Let's begin with a phenylalanine. It sits on a helix of our target, a flavoprotein domain-containing protein, and offers its ring to a helical minibinder of 71 residues.

Here is the target: MTEPTAPDKKPFLYVVVCAAGVARDVGKLITAAQEANWDVGVIATPQGLGFIDATAIEAQTGYPIRSAWRSPGDPRPLPPADAIAVAPATFNTINKWAAGISDTLALGILCEAYGMGIPTVALPYLNSAQAAHPAYHQSLDRLRGMGVRFGSCEPHRPRAGGAAERFRWEEALDLLEPLVSTAR

And here is the starting binder: SEELERIYEEMYDELEEAVEEYQRTGGRGASHSEAALDRAALLLENFRRAQHAGDEAAQYSYARQFARVMQ

Predicted complex (target, then binder):
Amino acid sequence: MTEPTAPDKKPFLYVVVCAAGVARDVGKLITAAQEANWDVGVIATPQGLGFIDATAIEAQTGYPIRSAWRSPGDPRPLPPADAIAVAPATFNTINKWAAGISDTLALGILCEAYGMGIPTVALPYLNSAQAAHPAYHQSLDRLRGMGVRFGSCEPHRPRAGGAAERFRWEEALDLLEPLVSTAR
Amino acid sequence: SEELERIYEEMYDELEEAVEEYQRTGGRGASHSEAALDRAALLLENFRRAQHAGDEAAQYSYARQFARVMQ
Repeated sequence: MTEPTAPDKKPFLYVVVCAAGVARDVGKLITAAQEANWDVGVIATPQGLGFIDATAIEAQTGYPIRSAWRSPGDPRPLPPADAIAVAPATFNTINKWAAGISDTLALGILCEAYGMGIPTVALPYLNSAQAAHPAYHQSLDRLRGMGVRFGSCEPHRPRAGGAAERFRWEEALDLLEPLVSTAR
Repeated sequence: SEELERIYEEMYDELEEAVEEYQRTGGRGASHSEAALDRAALLLENFRRAQHAGDEAAQYSYARQFARVMQ
């Protein structure tokens, strides 16, 4: 019987980081993914870049963080993604993504992933006032119809501290497991 | 230093509050433009890189630039 056509390479996970304070702990997802035999590359939204420690993350992943399209002289692109986890996924990113807006590198990758058949999951992180907006529910329905699975973290009260403690980073891998097993 | 670690955390918290405000309003009536918040995020990242490099002068310079963008 035929062997896999590719050499022994780890599957590659894109972790897309959006602008929320919980993003400072994205290293937890990176560690969990690496322990599950993923190579990991991080893509940050322009504002999300301010919420992560890029030096520490680049040391952990071995890949440069991407937050903009490449220009001449920029670092080489990340390997192609075998899966994508958006964590944290903010109100802004979810709505733009569902609307097909692709005006940042992160959104461009997310919008293109649908047409490329790349398994994608998202861990929402937003407050309850944002989640009450009817456009948010419509965005979730749209993205679910596209095959995106969403994490279970409930919206937190606006301006409330402590919500980050309930954010389960490892849930991204739990959500991906049935998607990547089926697609493979 | 303890002072620079405290400055980092204050900038981090200020950026988080400003980004949440921007997202809540869709930018309408927000205290800062999207471009200003993009710039502030880059300045905070550069501050943190300078911190890893032990470059205190650069840290203070990025913090001043951050303050100007966020005023």

That ring is the target's Phe51, and the binder's first helix lies across it. The second helix runs along the target's Pro46 to Glu58. All our structures are computed, so read every effect on binding as a prediction, with no measurement behind it. Each mutant is built on the best design so far, the current lead, and compared with it.

## Positions 24 and 48

We change binder arginine 24 to lysine and arginine 48 to phenylalanine. The first sits near a like charge, target Arg159; the second forms a salt bridge with target Asp53. This mutant is expected to be a much weaker binder. Lys24 only grazes target Gln130, and Phe48 rests against Asp53 without pairing with its charge, a plausible cost. We keep the starting design.

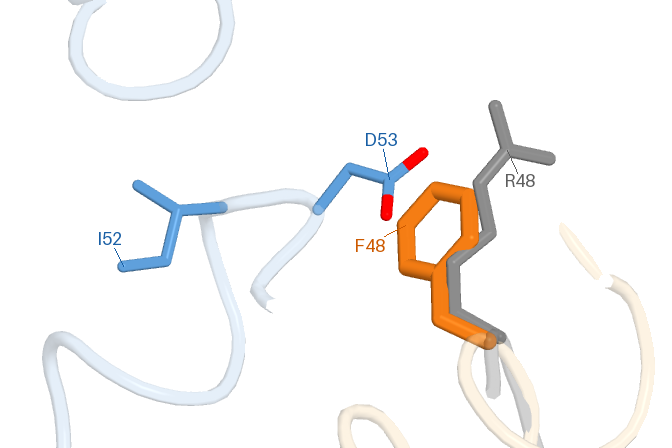
Arginine 48 to phenylalanine beside target Ile52 and Asp53, with the old side chain gray, the new one orange and target residues blue. In every panel, a dashed line is a polar contact in that particular model; some don't hold up in repeat predictions, and the text doesn't count them.

## Positions 23 and 38

Next come glutamine 23 to glutamate and aspartate 38 to threonine. Gln23 lies against target Asn92, while Asp38 touches target Pro46 and hydrogen-bonds to Gln47. Together, they are expected to help. Glu23 stays on Asn92 and adds a hydrogen bond to target Gln130, which may outweigh Thr38's fainter contacts. Both mutations enter the current lead.

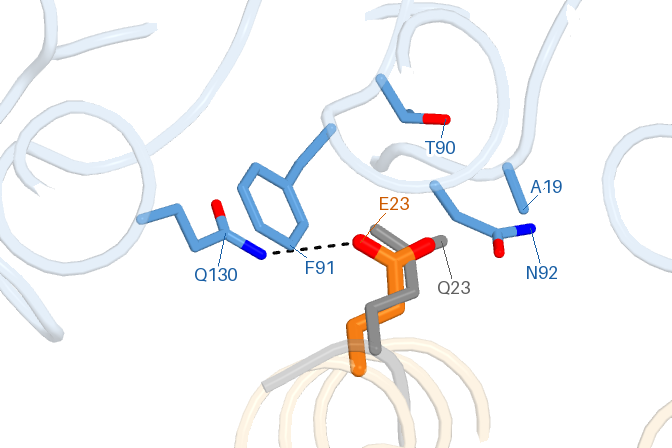
Glutamine 23 to glutamate, with target Asn92 and Gln130.

## Positions 24 and 60

Now take arginine 24 to glutamate and tyrosine 60 to arginine. Arg24 still faces target Arg159, and Tyr60, on the third helix, has no lasting target contact. We expect a stronger binder. Glu24 forms a salt bridge with Arg159 and a hydrogen bond with target Asn127, while Arg60 stays off the interface. Turning repulsion into attraction is the likely reason, though neither change is tested alone. We carry both forward.

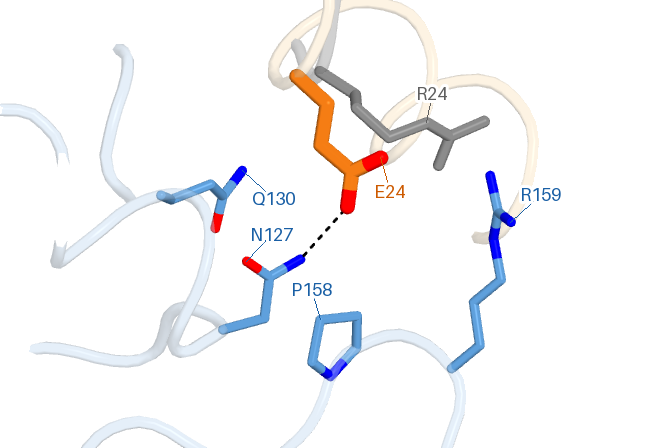
Arginine 24 to glutamate, with target Asn127 and Arg159.

## Positions 16 and 49

Consider glutamate 16 to tyrosine with arginine 49 to tyrosine. Glu16 hydrogen-bonds to the backbone of target Gly21 and touches Phe51; Arg49 brushes target Ala54, Thr55 and Glu58. The pair is expected to hurt badly. Tyr16 reaches further, hydrogen-bonding to target His156, but gives up the Gly21 bond, and Tyr49 only skims Thr55. Perhaps the extra reach cannot replace a well-placed carboxylate. We keep neither.

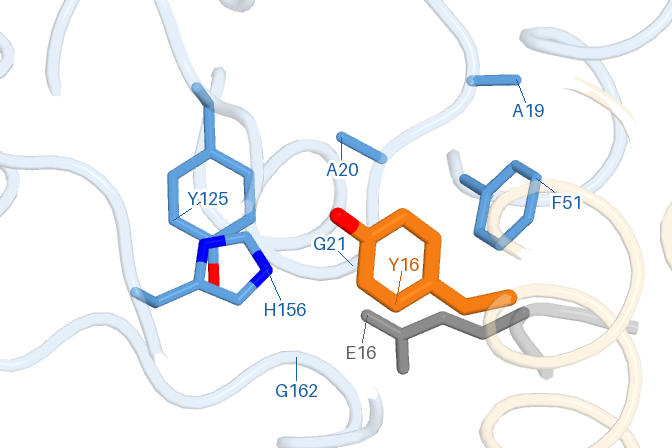
Glutamate 16 to tyrosine, with target Gly21, Phe51, Tyr125 and His156.

## Positions 16 and 34

Here we try glutamate 16 to valine and glutamate 34 to glutamine. Glu16 holds that Gly21 bond, and Glu34 forms a salt bridge with target Lys96. Much weaker binding is expected. Val16 still touches Gly21 and Phe51, but its side chain cannot hydrogen-bond, and neutral Gln34 hardly meets Lys96. Either loss could be responsible, and the current lead stands.

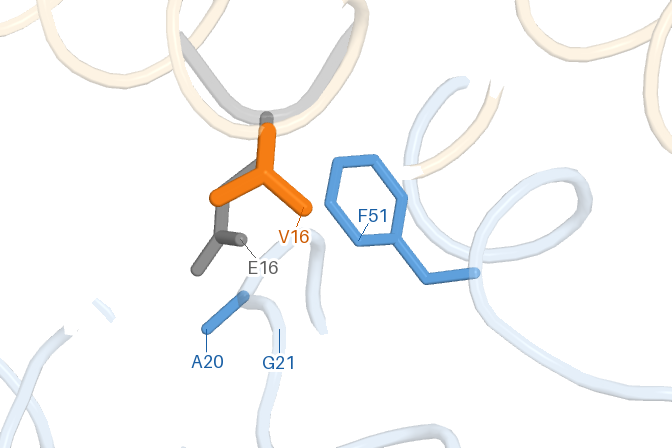
Glutamate 16 to valine, with target Gly21 and Phe51.

## Positions 12 and 38

This mutant takes tyrosine 12 to isoleucine and threonine 38 to tyrosine. Tyr12 lies against the target's Gly21, Arg24 and Phe51 and hydrogen-bonds to their backbone; Thr38 grazes target Pro46 and Gln47. These mutations are expected to hurt a great deal. Ile12 reaches only Phe51, Tyr38 settles on Pro46, and the binder's salt bridges to Arg159 and Lys96 disappear. Losing one ring and adding another may shift the whole fit, so we move on without them.

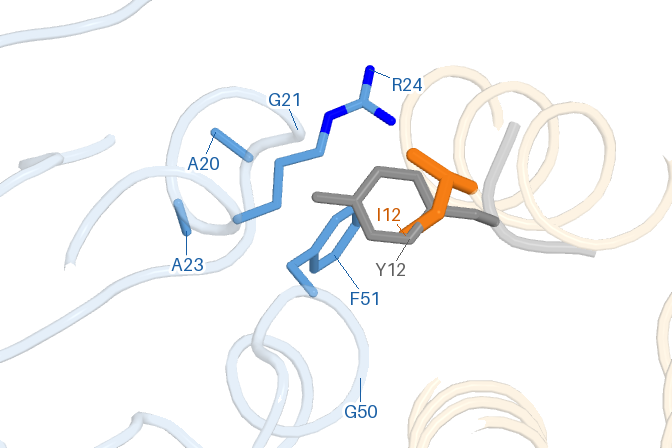
Tyrosine 12 to isoleucine, with the target's Gly21, Arg24 and Phe51.

## Positions 20 and 41

What about glutamate 20 to histidine and alanine 41 to tyrosine? Glu20 hydrogen-bonds to target Asn127, and Ala41 sits against target Gln47. The result is expected to be a far weaker binder. It has no reliably predicted placement on the target, so we cannot read new contacts. Crowding by the tyrosine is one guess. We discard both mutations.

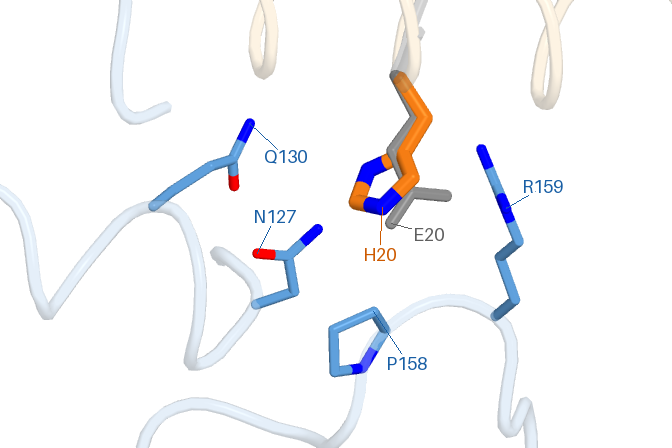
Glutamate 20 to histidine, laid onto the earlier design's pose near target Asn127 and Arg159.

## Positions 16 and 45

We turn to glutamate 16 to aspartate and glutamate 45 to arginine. Glu16 bonds to target Gly21, and Glu45 leans on target Leu49 and Ala54. Predicted binding is about unchanged. Asp16 preserves the backbone bond and Arg45 keeps the same neighbors, though binder Leu15 and Leu37 lose some packing. Set beside tyrosine and valine, this suggests that a carboxylate suits position 16. The current lead stays.

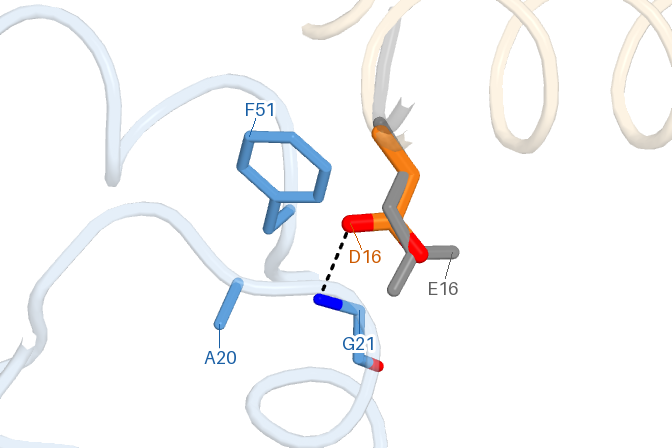
Glutamate 16 to aspartate, with target Gly21 and Phe51.

## Positions 12 and 45

Now we pair tyrosine 12 to phenylalanine with glutamate 45 to serine. Tyr12 has its packing and backbone bonds around target Phe51, and Glu45 touches target Leu49 and Ala54. This is expected to help. Phe12 loses the hydrogen bonds but still covers the target's Gly21, Arg24 and Phe51, while Ser45 touches only Leu49. The contacts don't explain the gain, but the ring appears to matter more than its hydroxyl. This becomes the current lead.

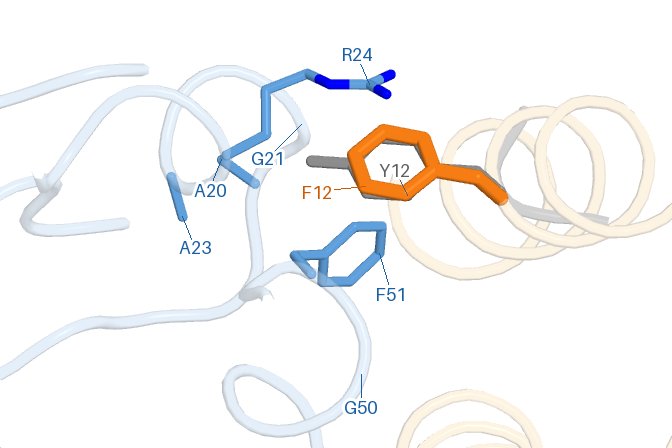
Tyrosine 12 to phenylalanine, with the target's Gly21, Arg24 and Phe51.

## Positions 23 and 48

Take glutamate 23 to proline and arginine 48 to glutamate. Glu23 contacts target Asn92 and Gln130, and Arg48 pairs with target Asp53. We expect a weaker binder. Pro23 makes no lasting contact and may strain its helix, while Glu48 puts negative charge beside Asp53. Either could contribute, and neither is kept.

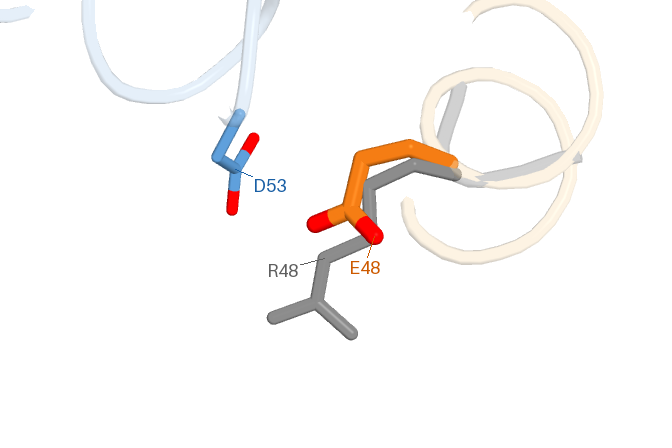
Arginine 48 to glutamate, with target Asp53.

## Positions 15 and 44

Next are leucine 15 to lysine and leucine 44 to valine. Leu15 covers target Gly50 and Phe51, and Leu44 just reaches Gly50. The combination is expected to hurt. Val44 now rests on Gly50, but Lys15 retains only Phe51. A charged side chain probably suits this nonpolar patch poorly, and the leucines stay.

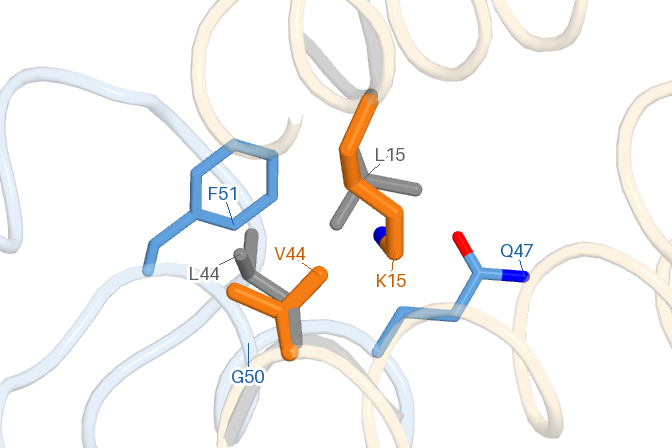
Leucine 15 to lysine and leucine 44 to valine, with target Gln47, Gly50 and Phe51.

## Positions 24 and 41

We try glutamate 24 to glutamine and alanine 41 to arginine. Glu24 engages target Asn127 and Arg159; Ala41 touches target Gln47. A much weaker binder is expected. Gln24 loses the salt bridge, and Arg41 spreads across target Pro46 to Gly50, bonding to Pro46's backbone. Binder Glu20, Glu23 and Glu34 all lose hydrogen bonds, so the arginine's bulk may displace the helices. The current lead remains.

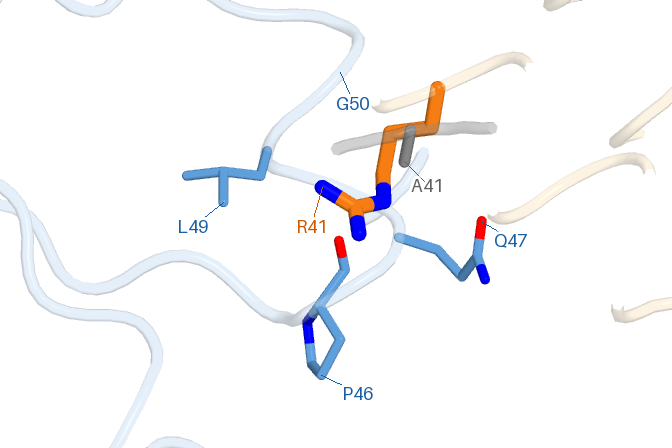
Alanine 41 to arginine, with target Pro46, Gln47, Leu49 and Gly50.

## Positions 19 and 24

Here the mutations are valine 19 to tyrosine and glutamate 24 to valine. Val19 sits on target Phe51, and Glu24 pairs with target Arg159. They are expected to hurt. Tyr19 leaves Phe51 for target Ala19 and Gln47, and Val24 has no charge to offer Arg159. Both losses are plausible causes, and we keep neither change.

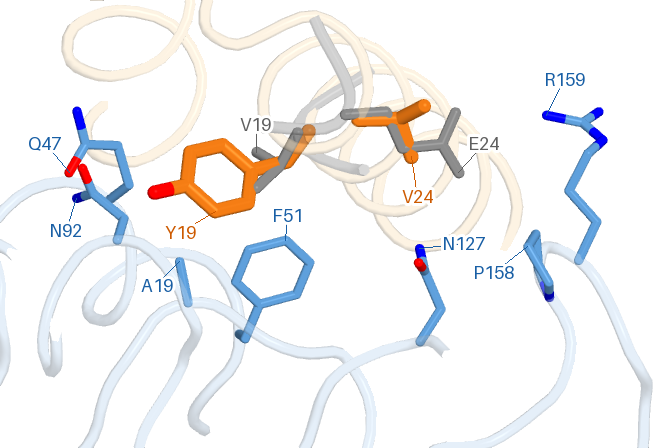
Valine 19 to tyrosine and glutamate 24 to valine, with target Ala19, Gln47, Phe51 and Arg159.

## Positions 24 and 48 again

Consider glutamate 24 to tryptophan and arginine 48 to asparagine. The old residues form salt bridges with target Arg159 and Asp53, respectively. This mutant is expected to bind more weakly. Trp24 merely brushes the target around Asn127, and Asn48 scarcely reaches Asp53. The missing charge pairs are the likely reason, so the current lead holds.

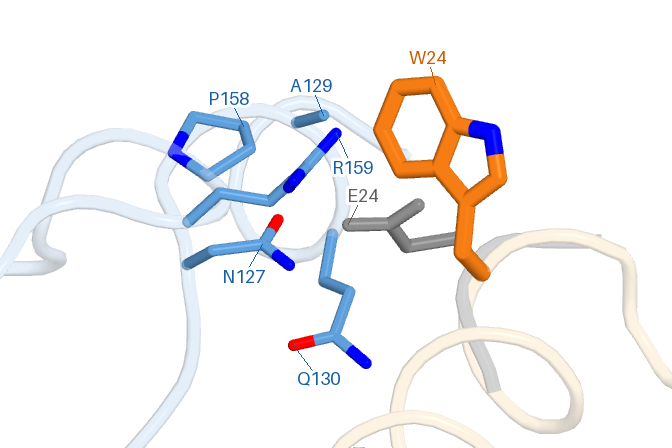
Glutamate 24 to tryptophan, with target Asn127, Gln130 and Arg159.

## Positions 15 and 45

Now for leucine 15 to serine and serine 45 to glutamine. Leu15 lies over target Gly50 and Phe51, and Ser45 touches target Leu49. We expect this pair to hurt. Gln45 gains hydrogen bonds to the backbone of target Leu49, Ile52 and Ala54, but Ser15 loses Gly50. As with lysine, giving up leucine's nonpolar cover may be the cost. Neither goes forward.

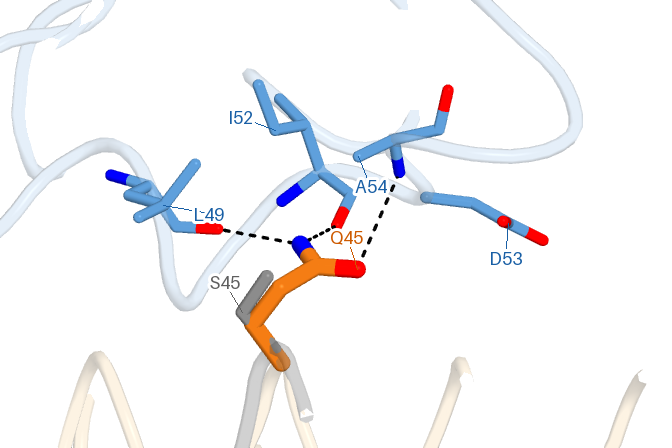
Serine 45 to glutamine, with target Leu49, Ile52 and Ala54.

## Positions 20 and 37

We change glutamate 20 to lysine and leucine 37 to methionine. Glu20 hydrogen-bonds to target Asn127 and the backbone of Arg159, while Leu37 rests on target Gln47. The expected effect is roughly neutral. Lys20 has no steady contact, Met37 stays on Gln47, and binder Thr38 gains packing on target Pro46. Glu20's bonds may be dispensable, or their loss may be offset. We keep the current lead.

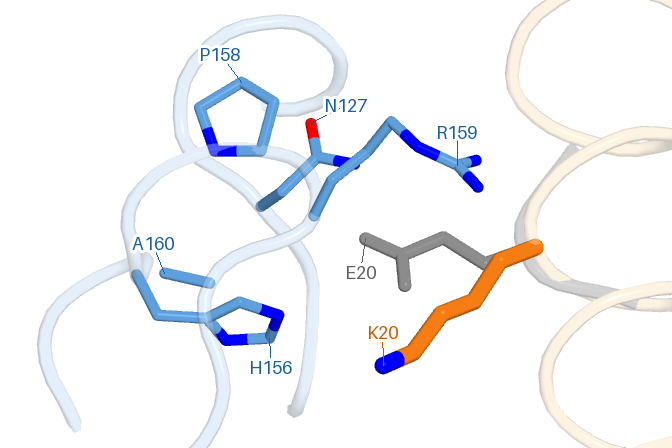
Glutamate 20 to lysine, with target Asn127 and Arg159.

## What the target wants

Our best design carries Phe12, Glu23, Glu24, Thr38, Ser45 and Arg60. It has a confidently modelled interface and is expected to be a much stronger binder than the start.

Here is its sequence: SEELERIYEEMFDELEEAVEEYEETGGRGASHSEAALTRAALLLSNFRRAQHAGDEAAQRSYARQFARVMQ

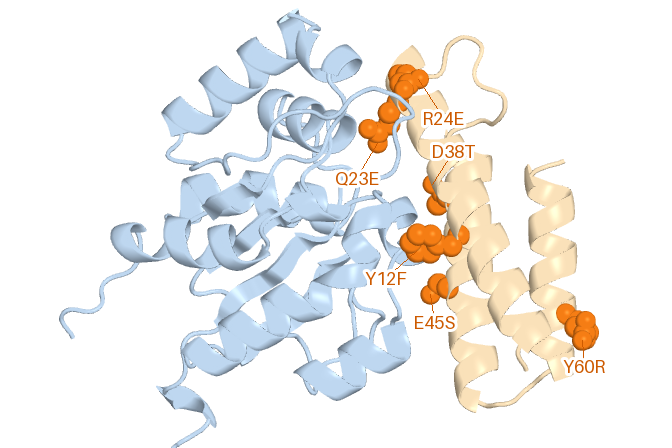
The final complex, with the target pale blue, the binder pale orange and side chains that differ from the start as orange spheres.

Since the mutations come in pairs, the lessons for single positions are inferences. Around target Phe51, the predictions favor an aromatic ring at binder position 12, nonpolar leucine at 15, compact valine at 19 and a carboxylate at 16. Further out, they favor matched charges: binder Glu24 with target Arg159, Glu34 with Lys96, and Arg48 with Asp53. Glutamate also suits position 23, beside target Gln130, while position 20 looks more forgiving.

They argue against bulk at binder position 41, where alanine meets target Gln47, against polar residues at 15, and against like charges facing Arg159 or Asp53. Above all, they favor preserving the nonpolar patch and these charge pairs over adding contacts at their expense.